# Side-chain swaps in a nanobody designed against FN1370

The nanobody covered a surface of the bacterial UPF0102 protein FN1370 made up of one face of a helix, a neighboring strand and nearby loops. All structures and effects on binding described here were inferred by computation, not measured.

Target sequence: MNTREIGNEYEDKSVEILVKEDYKILERNYQNKFGEIDIIAEKNKEIIFIEVKYRKTNKFGYGYEAVDRRKIMKILKLANYYIQSKKYQDYKIRFDCMSYLGDELDWIKNIVWGDEVGF

Starting nanobody: EVQLVESGGGVVQPGGSLRLSCAASGFTYEDSINYWYRQAAGIERELIAAIFIDGDEDYVDSVKGRFTISRDNSENTMYLQMNSLRAEDTGLYYCATLPLVDSPFGKWYWGQGTLVTVSS

Structure prediction before any mutation:
């Protein structure tokens, strides 16, 4: 399988997990002028913006990578546009990474809050 | 607790200028995304400007070149400089914020609004 087909499989797995956790899938592969995000989901007036990552092995690092600050800023701007266009300003917001190392999922919650966001 | 207090609204003639302020307490503006909205009578609130953590600014087309969002982190205050005002700019102006620190799930906070009337 090529890289695109592998990414699609992990995105599908992530959607299945989210649905089993009672999330409503709002968007997949959402793009706008600020960037792209793999999954947008909602539960109990909380919207999560999810990036799906895949690595075959941890030979060159961990299954989760350090979040690039420039990418965080682009994701924040994408989320802002989405929230405004859909009028979700009264919803709680969260940013997650669903990181796969082979078949092992590490669901990293709140990747934007804390030390990675501060300047 | 988070509070946002707008000020600086008033009556101005077309072509005039106003500067709105939004003083914040309970969080720091430099750790949040900050917004100005406006609401004309009988219409939903509309976003007009945003300033991001990195200082990048975004505007709707109707105010580009006339309005400038800014913040003073030392005073924990956000501003909207409004120039070349038009009758269509009349409305209730709200500041809003999405703090990104000290909250596990990000929550929107809103001010009470300050009225801007543009009339001849």
């Amino acid at each position: 399988m090529n890289t695109r087909e592998i990414g699609n499989e992990y995105e599908d797995k992530s959607v299945e997990i989210l649905v089993k956790e009672d999330y409503k899938i709002l968007e997949r592969n959402y793009q706008n002028k600020f960037g792209e995000i793999d999954i947008i989901a909602e539960k109990n007036k909380e919207i999560i913006f999810i990036e799906v990552k895949y690595r075959k092995t941890n030979k060159f690092g961990y299954g989760y990578e350090a979040v690039d600050r420039r990418k965080i800023m682009k994701i924040l701007k994408l989320a802002n546009y989405y929230i405004q266009s859909k009028k979700y300003q009264d919803y709680k917001i969260r940013f997650d990474c669903m990181s796969y190392l082979g078949d092992e999922l590490d669901w990293i919650k709140n990747i934007v809050w804390g030390d990675e966001v501060g300047f | 607790e988070v509070q946002l207090v707008e000020s600086g609204g008033g009556v101005v003639q077309p072509g005039g200028s106003l500067r709105l302020s939004c003083a914040a307490s309970g969080f720091t503006y430099e750790d949040s995304i900050n917004y100005w909205y406006r609401q004309a009578a009988g219409i939903e609130r509309e976003l007009i400007a945003a300033i991001f953590i990195d200082g990048d600014e975004d505007y709707v087309d109707s105010v580009k070149g006339r309005f400038t969002i800014s913040r003073d982190n030392s005073e924990n205050t956000m501003y909207l400089q409004m120039n070349s005002l038009r009758a269509e700019d009349t409305g209730l102006y709200y500041c809003a914020t999405l703090p990104l620190v000290d909250s596990p799930f990000g929550k929107w906070y809103w001010g009470q609004g300050t009225l801007v009337t543009v009339s001849s």

Residues are numbered sequentially along each chain, not by an antibody scheme, and belong to the binder unless labelled as the target's. In the starting model, CDR1, CDR2 and part of the framework met the target helix from Met73 to Gln84, while CDR3 lay along the target strand from Lys92 to Arg94. A script chose the swaps, and each candidate was built from and compared with the incumbent, the best design so far.

## 1. Positions 33 and 105

Swapping isoleucine 33 to tyrosine and phenylalanine 105 to tryptophan was predicted to diminish binding greatly. Ile33 in CDR1 had rested against target Leu76, and Phe105 in CDR3 against target Glu46, Lys92 and Arg94. The candidate could not be placed reliably and was dropped. The larger rings may have crowded the interface, but neither could be blamed individually.

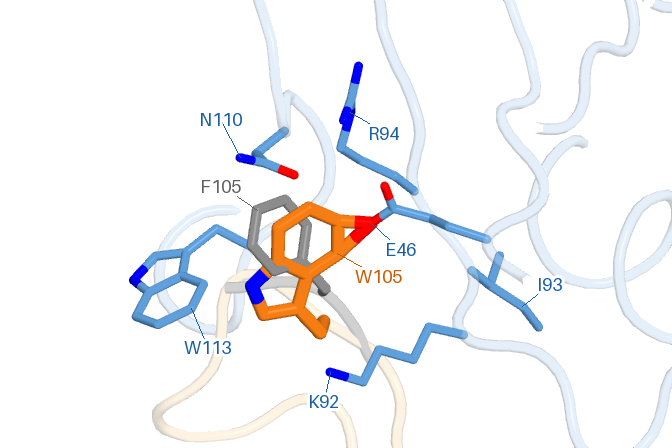
Phenylalanine 105 (gray) to tryptophan (orange), with target residues in blue, including Glu46, Lys92 and Arg94. Throughout, dashed lines are the polar contacts of just the one model drawn; the text counts only contacts that most of the models share.

## 2. Position 105

Phenylalanine 105 to threonine left predicted affinity about level, and the incumbent stayed. The small side chain only grazed target Lys92 and Ile93, and Trp108 lost its hydrogen bond to the backbone of target Gln89. The phenyl ring's packing therefore appeared dispensable.

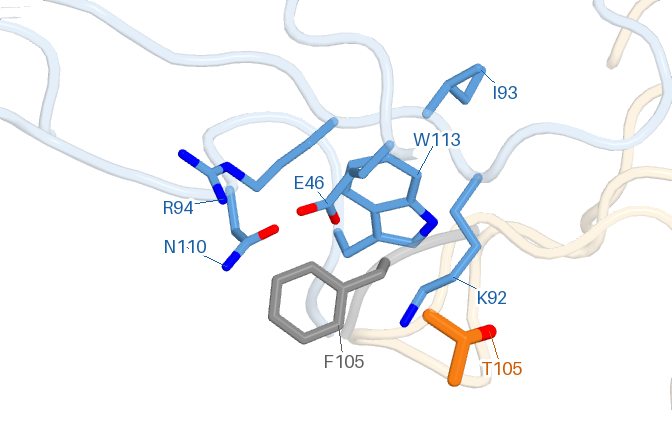
Phenylalanine 105 to threonine, beside target Lys92, Ile93 and Arg94.

## 3. Position 58

With aspartate 58 changed to arginine, the candidate came out far behind in the prediction and was discarded. Asp58 in CDR2 had formed a salt bridge with target Lys33. No dependable pose emerged after the swap, plausibly because charge reversal turned that attraction into repulsion.

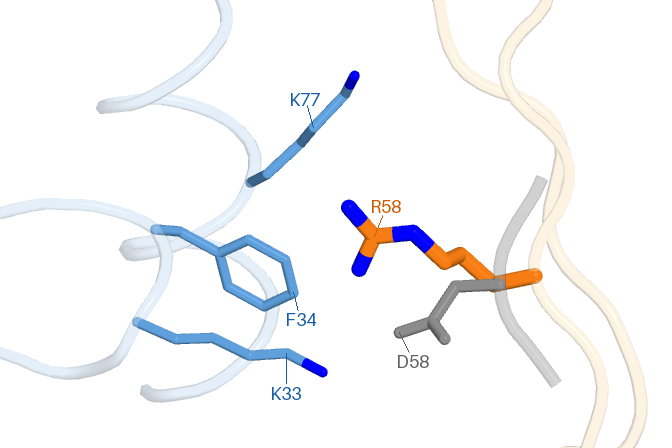
Aspartate 58 to arginine, with target Lys33, Phe34 and Lys77.

## 4. Positions 54, 100 and 105

A candidate combining aspartate 54 to glutamine, leucine 100 to tyrosine and phenylalanine 105 to aspartate underperformed in silico and was not kept. Asp54 had touched target Met73 and paired with target Lys77, while Leu100 had met target Leu76. The new arrangement was uncertain. Possible causes included a missing salt bridge, extra bulk at position 100 and a carboxylate introduced near target Glu46.

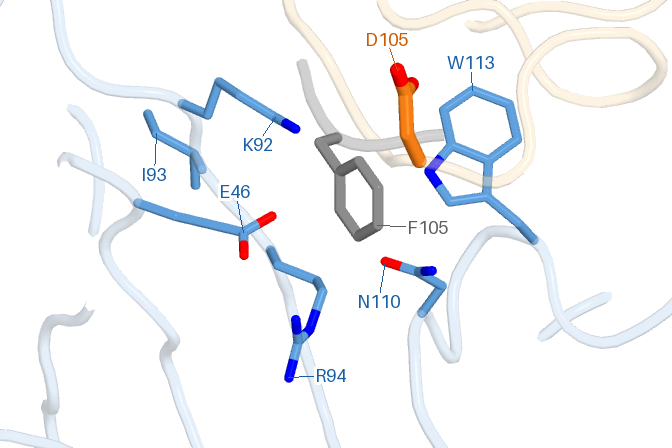
Phenylalanine 105 to aspartate, near target Glu46, Lys92 and Arg94.

## 5. Positions 54, 56 and 103

After swaps of aspartate 54 to tryptophan, aspartate 56 to lysine and serine 103 to phenylalanine, predicted affinity fell, leaving the incumbent in place. Both aspartates had formed salt bridges with target Lys77, whereas Ser103 had merely brushed target Trp113. No trustworthy complex was obtained. Replacing an acidic pair with a bulky ring and a positive charge probably suited the target lysine poorly, although the swaps were not separated.

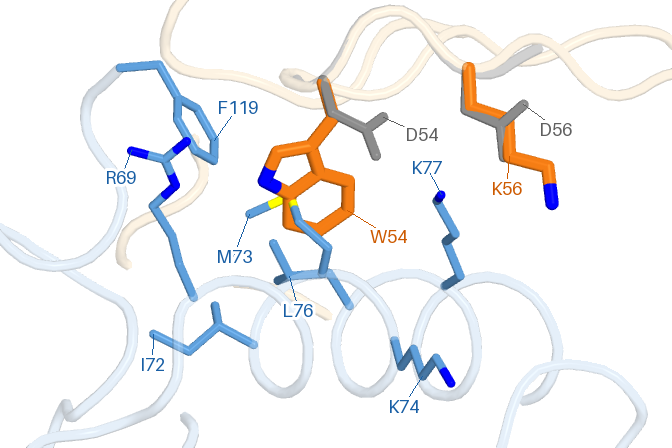
Aspartate 54 to tryptophan and aspartate 56 to lysine, laid onto the earlier design's pose near target Met73 and Lys77.

## 6. Position 105

Phenylalanine 105 to tyrosine was predicted to boost binding, and this candidate became the incumbent. Of the old ring's partners, Tyr105 retained only target Lys92. Elsewhere, Tyr37 settled against target Gln84, Ile53 against target Met73 and Leu98 against target Trp113, while Trp108 lost its packing and hydrogen bond with target Gln89. The added hydroxyl had no evident partner in this model, so the benefit may have arisen from adjustments across the interface.

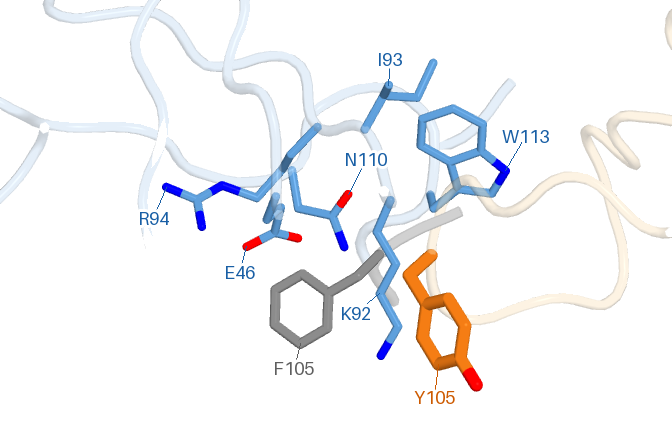
Phenylalanine 105 to tyrosine, with target Lys92, Arg94, Asn110 and Trp113.

## 7. Positions 31 and 104

Aspartate 31 to leucine, together with proline 104 to aspartate, came out ahead in the prediction, and both swaps were carried forward. Asp31 had lacked a stable partner, while Leu31 lightly touched target Trp113. The backbone of Pro104 had hydrogen-bonded to target Asn110, but Asp104 made no lasting contact.

The binder also shifted. Phe52 gained contact with target Leu76, Leu98 met target Ile93, and Ile53 moved from target Met73 to target Trp113. Tyr37 lost its packing against target Gln84 and Gln89. The redistributed hydrophobic contacts may explain the gain, which could not be assigned to either swap.

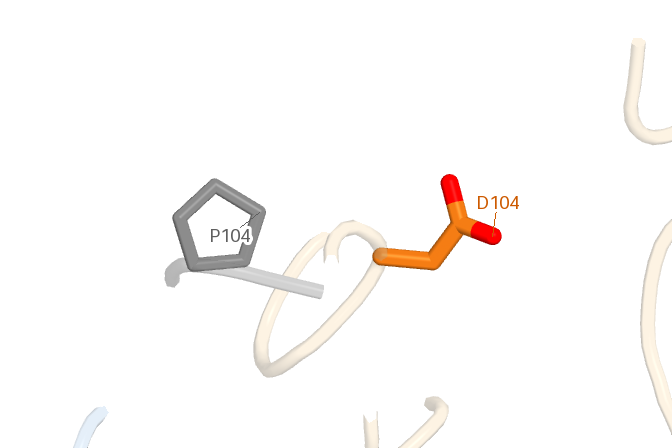
Proline 104 to aspartate, with the old binder laid onto the new pose and no target residue near enough to draw.

## 8. Positions 33, 52 and 100

Isoleucine 33 to leucine, phenylalanine 52 to isoleucine and leucine 100 to valine together underperformed badly in silico and were set aside. Leu33 still met target Leu76. Ile52 kept target Lys77 but lost the ring's contacts with target Leu76 and Asn80. Val100 retained target Leu76 while exchanging target Phe95 and Trp113 for Val112, and Ile53 left target Trp113 for target Met73 and Phe119. Preserving hydrophobicity was apparently not enough, perhaps because the smaller side chains at 52 and 100 filled the surface less well.

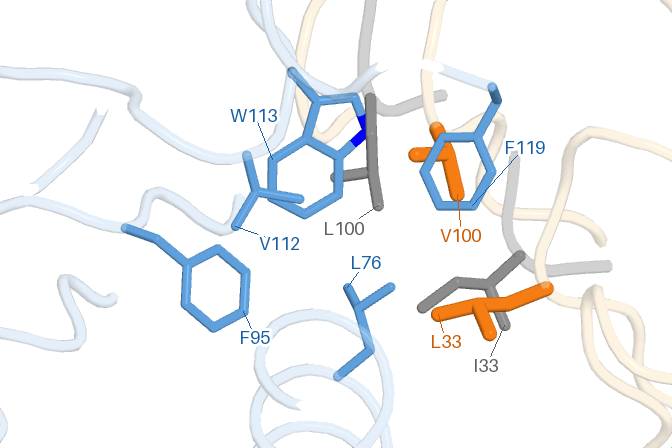
Leucine 100 to valine and isoleucine 33 to leucine, with target Leu76, Phe95, Val112 and Trp113.

## 9. Positions 53, 102 and 108

The candidate bearing isoleucine 53 to proline, aspartate 102 to glycine and tryptophan 108 to phenylalanine outperformed the incumbent in silico and replaced it. Where Ile53 had touched target Trp113, Pro53 nestled among target Met73, Leu76 and Phe119, although Phe52 lost target Leu76. Position 102 had no persistent contact before or after.

Phe108 gave up the tryptophan's hydrogen bonds to the backbone of target Gln89 and Tyr91, kept its packing with target Ile83 and Gln89, and added target Ile93. Compact nonpolar rings at 53 and 108 may have fitted these patches better, but the gain belonged to the swaps as a set.

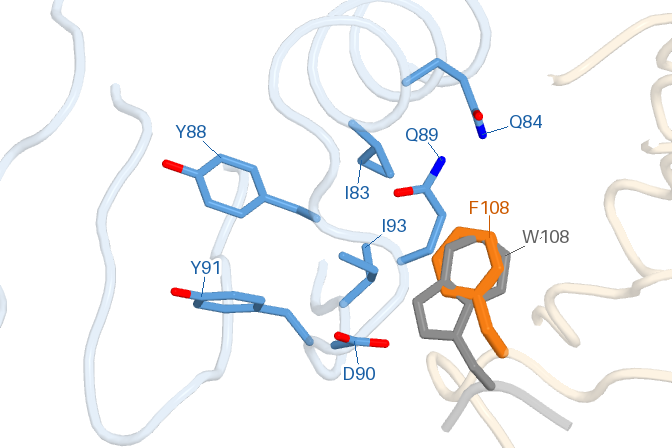
Tryptophan 108 to phenylalanine, among target Ile83, Gln89, Tyr91 and Ile93.

## 10. Positions 52, 54 and 106

When phenylalanine 52, aspartate 54 and glycine 106 were each changed to asparagine, predicted affinity fell steeply, and the incumbent stood. Phe52 had lain across target Lys77 and Asn80, Asp54 had paired with that lysine, and Gly106 had shared a backbone hydrogen bond with target Ile93. The candidate's position was unresolved. Losing both aromatic packing and charge on the helix was a plausible cause, as was crowding at the strand.

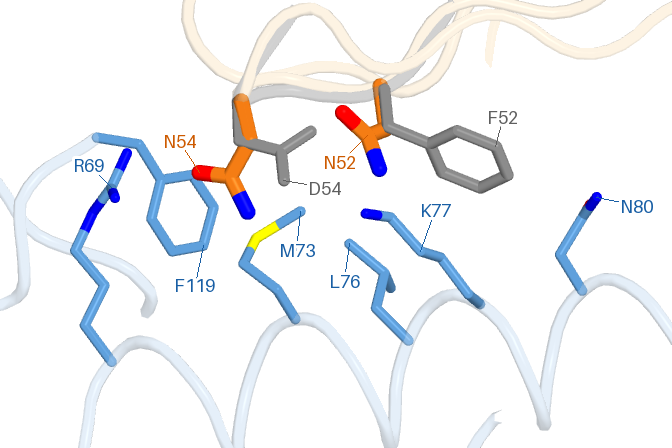
Phenylalanine 52 to asparagine and aspartate 54 to asparagine, laid onto the earlier design's pose beside target Met73, Lys77 and Asn80.

## 11. Position 106

Glycine 106 to alanine made little difference to predicted binding and was not adopted. The main-chain hydrogen bond with target Ile93 survived, suggesting room for a methyl group. The backbones of Ser103 and Asp104 gained hydrogen bonds to target Asn110. Meanwhile, Tyr105 traded packing with target Arg94 and Asn110 for target Lys92 and lost its bond to the backbone of target Phe95. These changes may have cancelled out.

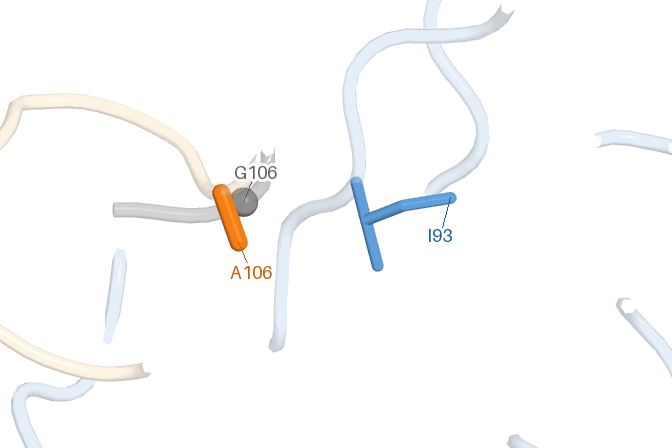
Glycine 106 to alanine, next to target Ile93.

## 12. Position 32

Serine 32 to alanine came out roughly even in the prediction, so serine was retained. Neither residue engaged the target consistently, suggesting that this CDR1 hydroxyl contributed little.

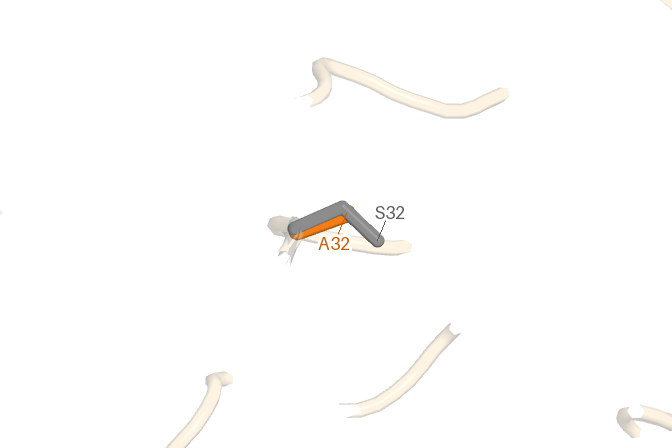
Serine 32 to alanine, with no target residue close enough to show.

## 13. Positions 100 and 103

Leucine 100 to phenylalanine with serine 103 to glutamate roughly matched the incumbent in silico and did not displace it. Phe100 kept target Leu76 and reached target Phe95 and Val112 instead of Trp113, while Tyr105 lost its hydrogen bond to the backbone of target Phe95. Position 103 remained without a regular partner. The hydrophobic patch seemed to accept a ring without rewarding it.

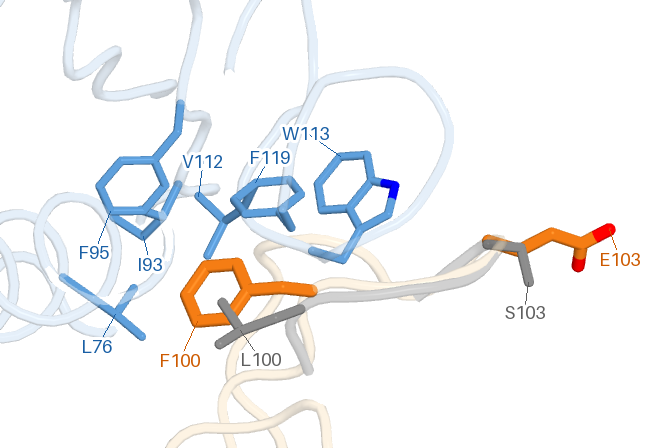
Leucine 100 to phenylalanine and serine 103 to glutamate, with target Leu76, Phe95, Val112 and Trp113.

## 14. Position 107

Changing lysine 107 to glutamine had no clear effect on predicted affinity, and lysine stayed. Neither side chain held a contact with the target, which probably explained why the charge was expendable.

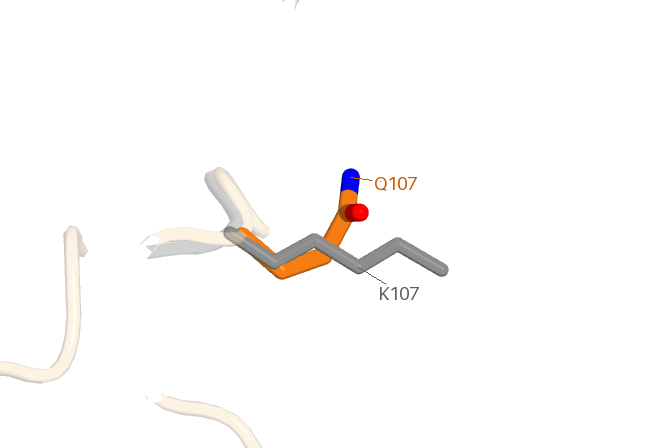
Lysine 107 to glutamine, with no target residue within drawing distance.

## 15. Position 103

Serine 103 to glutamate, on its own, was essentially neutral in the prediction and was not carried forward. Like serine, glutamate found no stable partner, though Lys107 came to rest against target Lys92. This suggested that the level result of candidate 13 had not concealed large opposing effects.

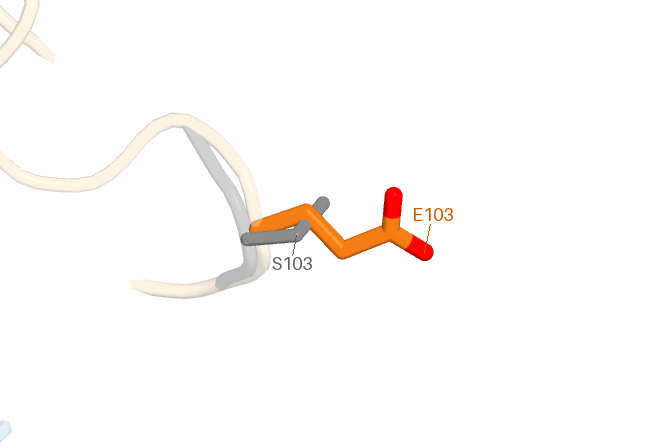
Serine 103 to glutamate, with no target residue near enough to appear.

## 16. Positions 52 and 108

Phenylalanine 52 to serine and phenylalanine 108 to leucine were jointly predicted to diminish binding sharply, and neither was kept. The first ring had covered target Lys77 and Asn80, and the second target Ile83, Gln89 and Ile93. Without them, no reliable binding arrangement was found. Lost aromatic packing was a likely cause, though each ring's share was unknown.

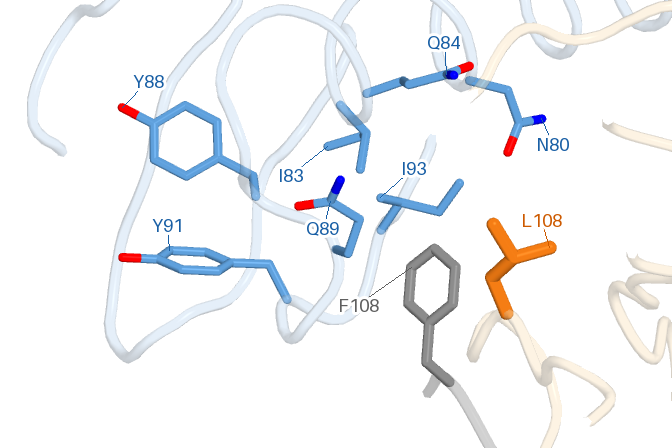
Phenylalanine 108 to leucine, with target Ile83, Gln89 and Ile93.

## The final design

Candidate 9 was the best overall and came out far ahead of the start in the prediction, with a confidently modelled interface. It carried aspartate 31 to leucine, isoleucine 53 to proline, aspartate 102 to glycine, proline 104 to aspartate, phenylalanine 105 to tyrosine and tryptophan 108 to phenylalanine.

Final nanobody: EVQLVESGGGVVQPGGSLRLSCAASGFTYELSINYWYRQAAGIERELIAAIFPDGDEDYVDSVKGRFTISRDNSENTMYLQMNSLRAEDTGLYYCATLPLVGSDYGKFYWGQGTLVTVSS

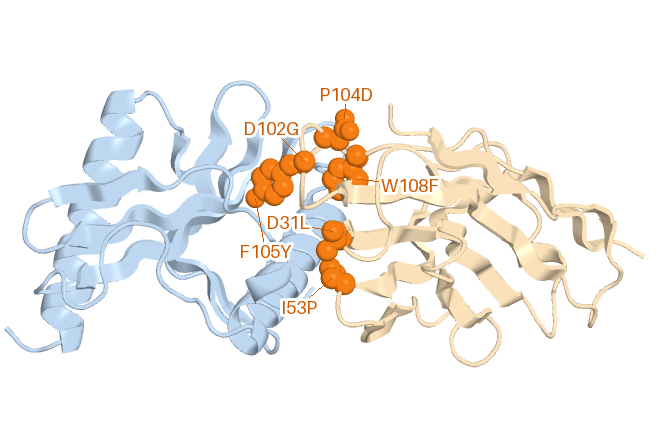
The whole final complex, with the target pale blue, the binder pale orange and side chains that differ from the start as orange spheres.

## What the predictions favored

Along the helix, the predictions favored acidic Asp54 and Asp56 around target Lys77, aromatic Phe52 beside them, and nonpolar Ile33, Pro53 and Leu100 around target Leu76. Polar contacts from Tyr35, Tyr37 and Glu44 to target Asn80, Gln84 and Lys87, respectively, were present but never probed by swaps.

Along the strand, they favored Phe108 against target Ile83 and Ile93, glycine or alanine at 106 for backbone pairing with target Ile93, and tyrosine at 105. Tyr105 was the only gain isolated by a single swap, and in the final model it hydrogen-bonded to the backbone of target Phe95 and Ile111. Positions 32, 103 and 107 tolerated the single swaps tried.

The predictions argued against arginine at 58, even though the Asp58 salt bridge was absent from the final model. On the evidence of combined swaps, they also disfavored removing the acids facing target Lys77, enlarging positions 33 and 105 together, and replacing the aromatic ring at 52 with a smaller side chain.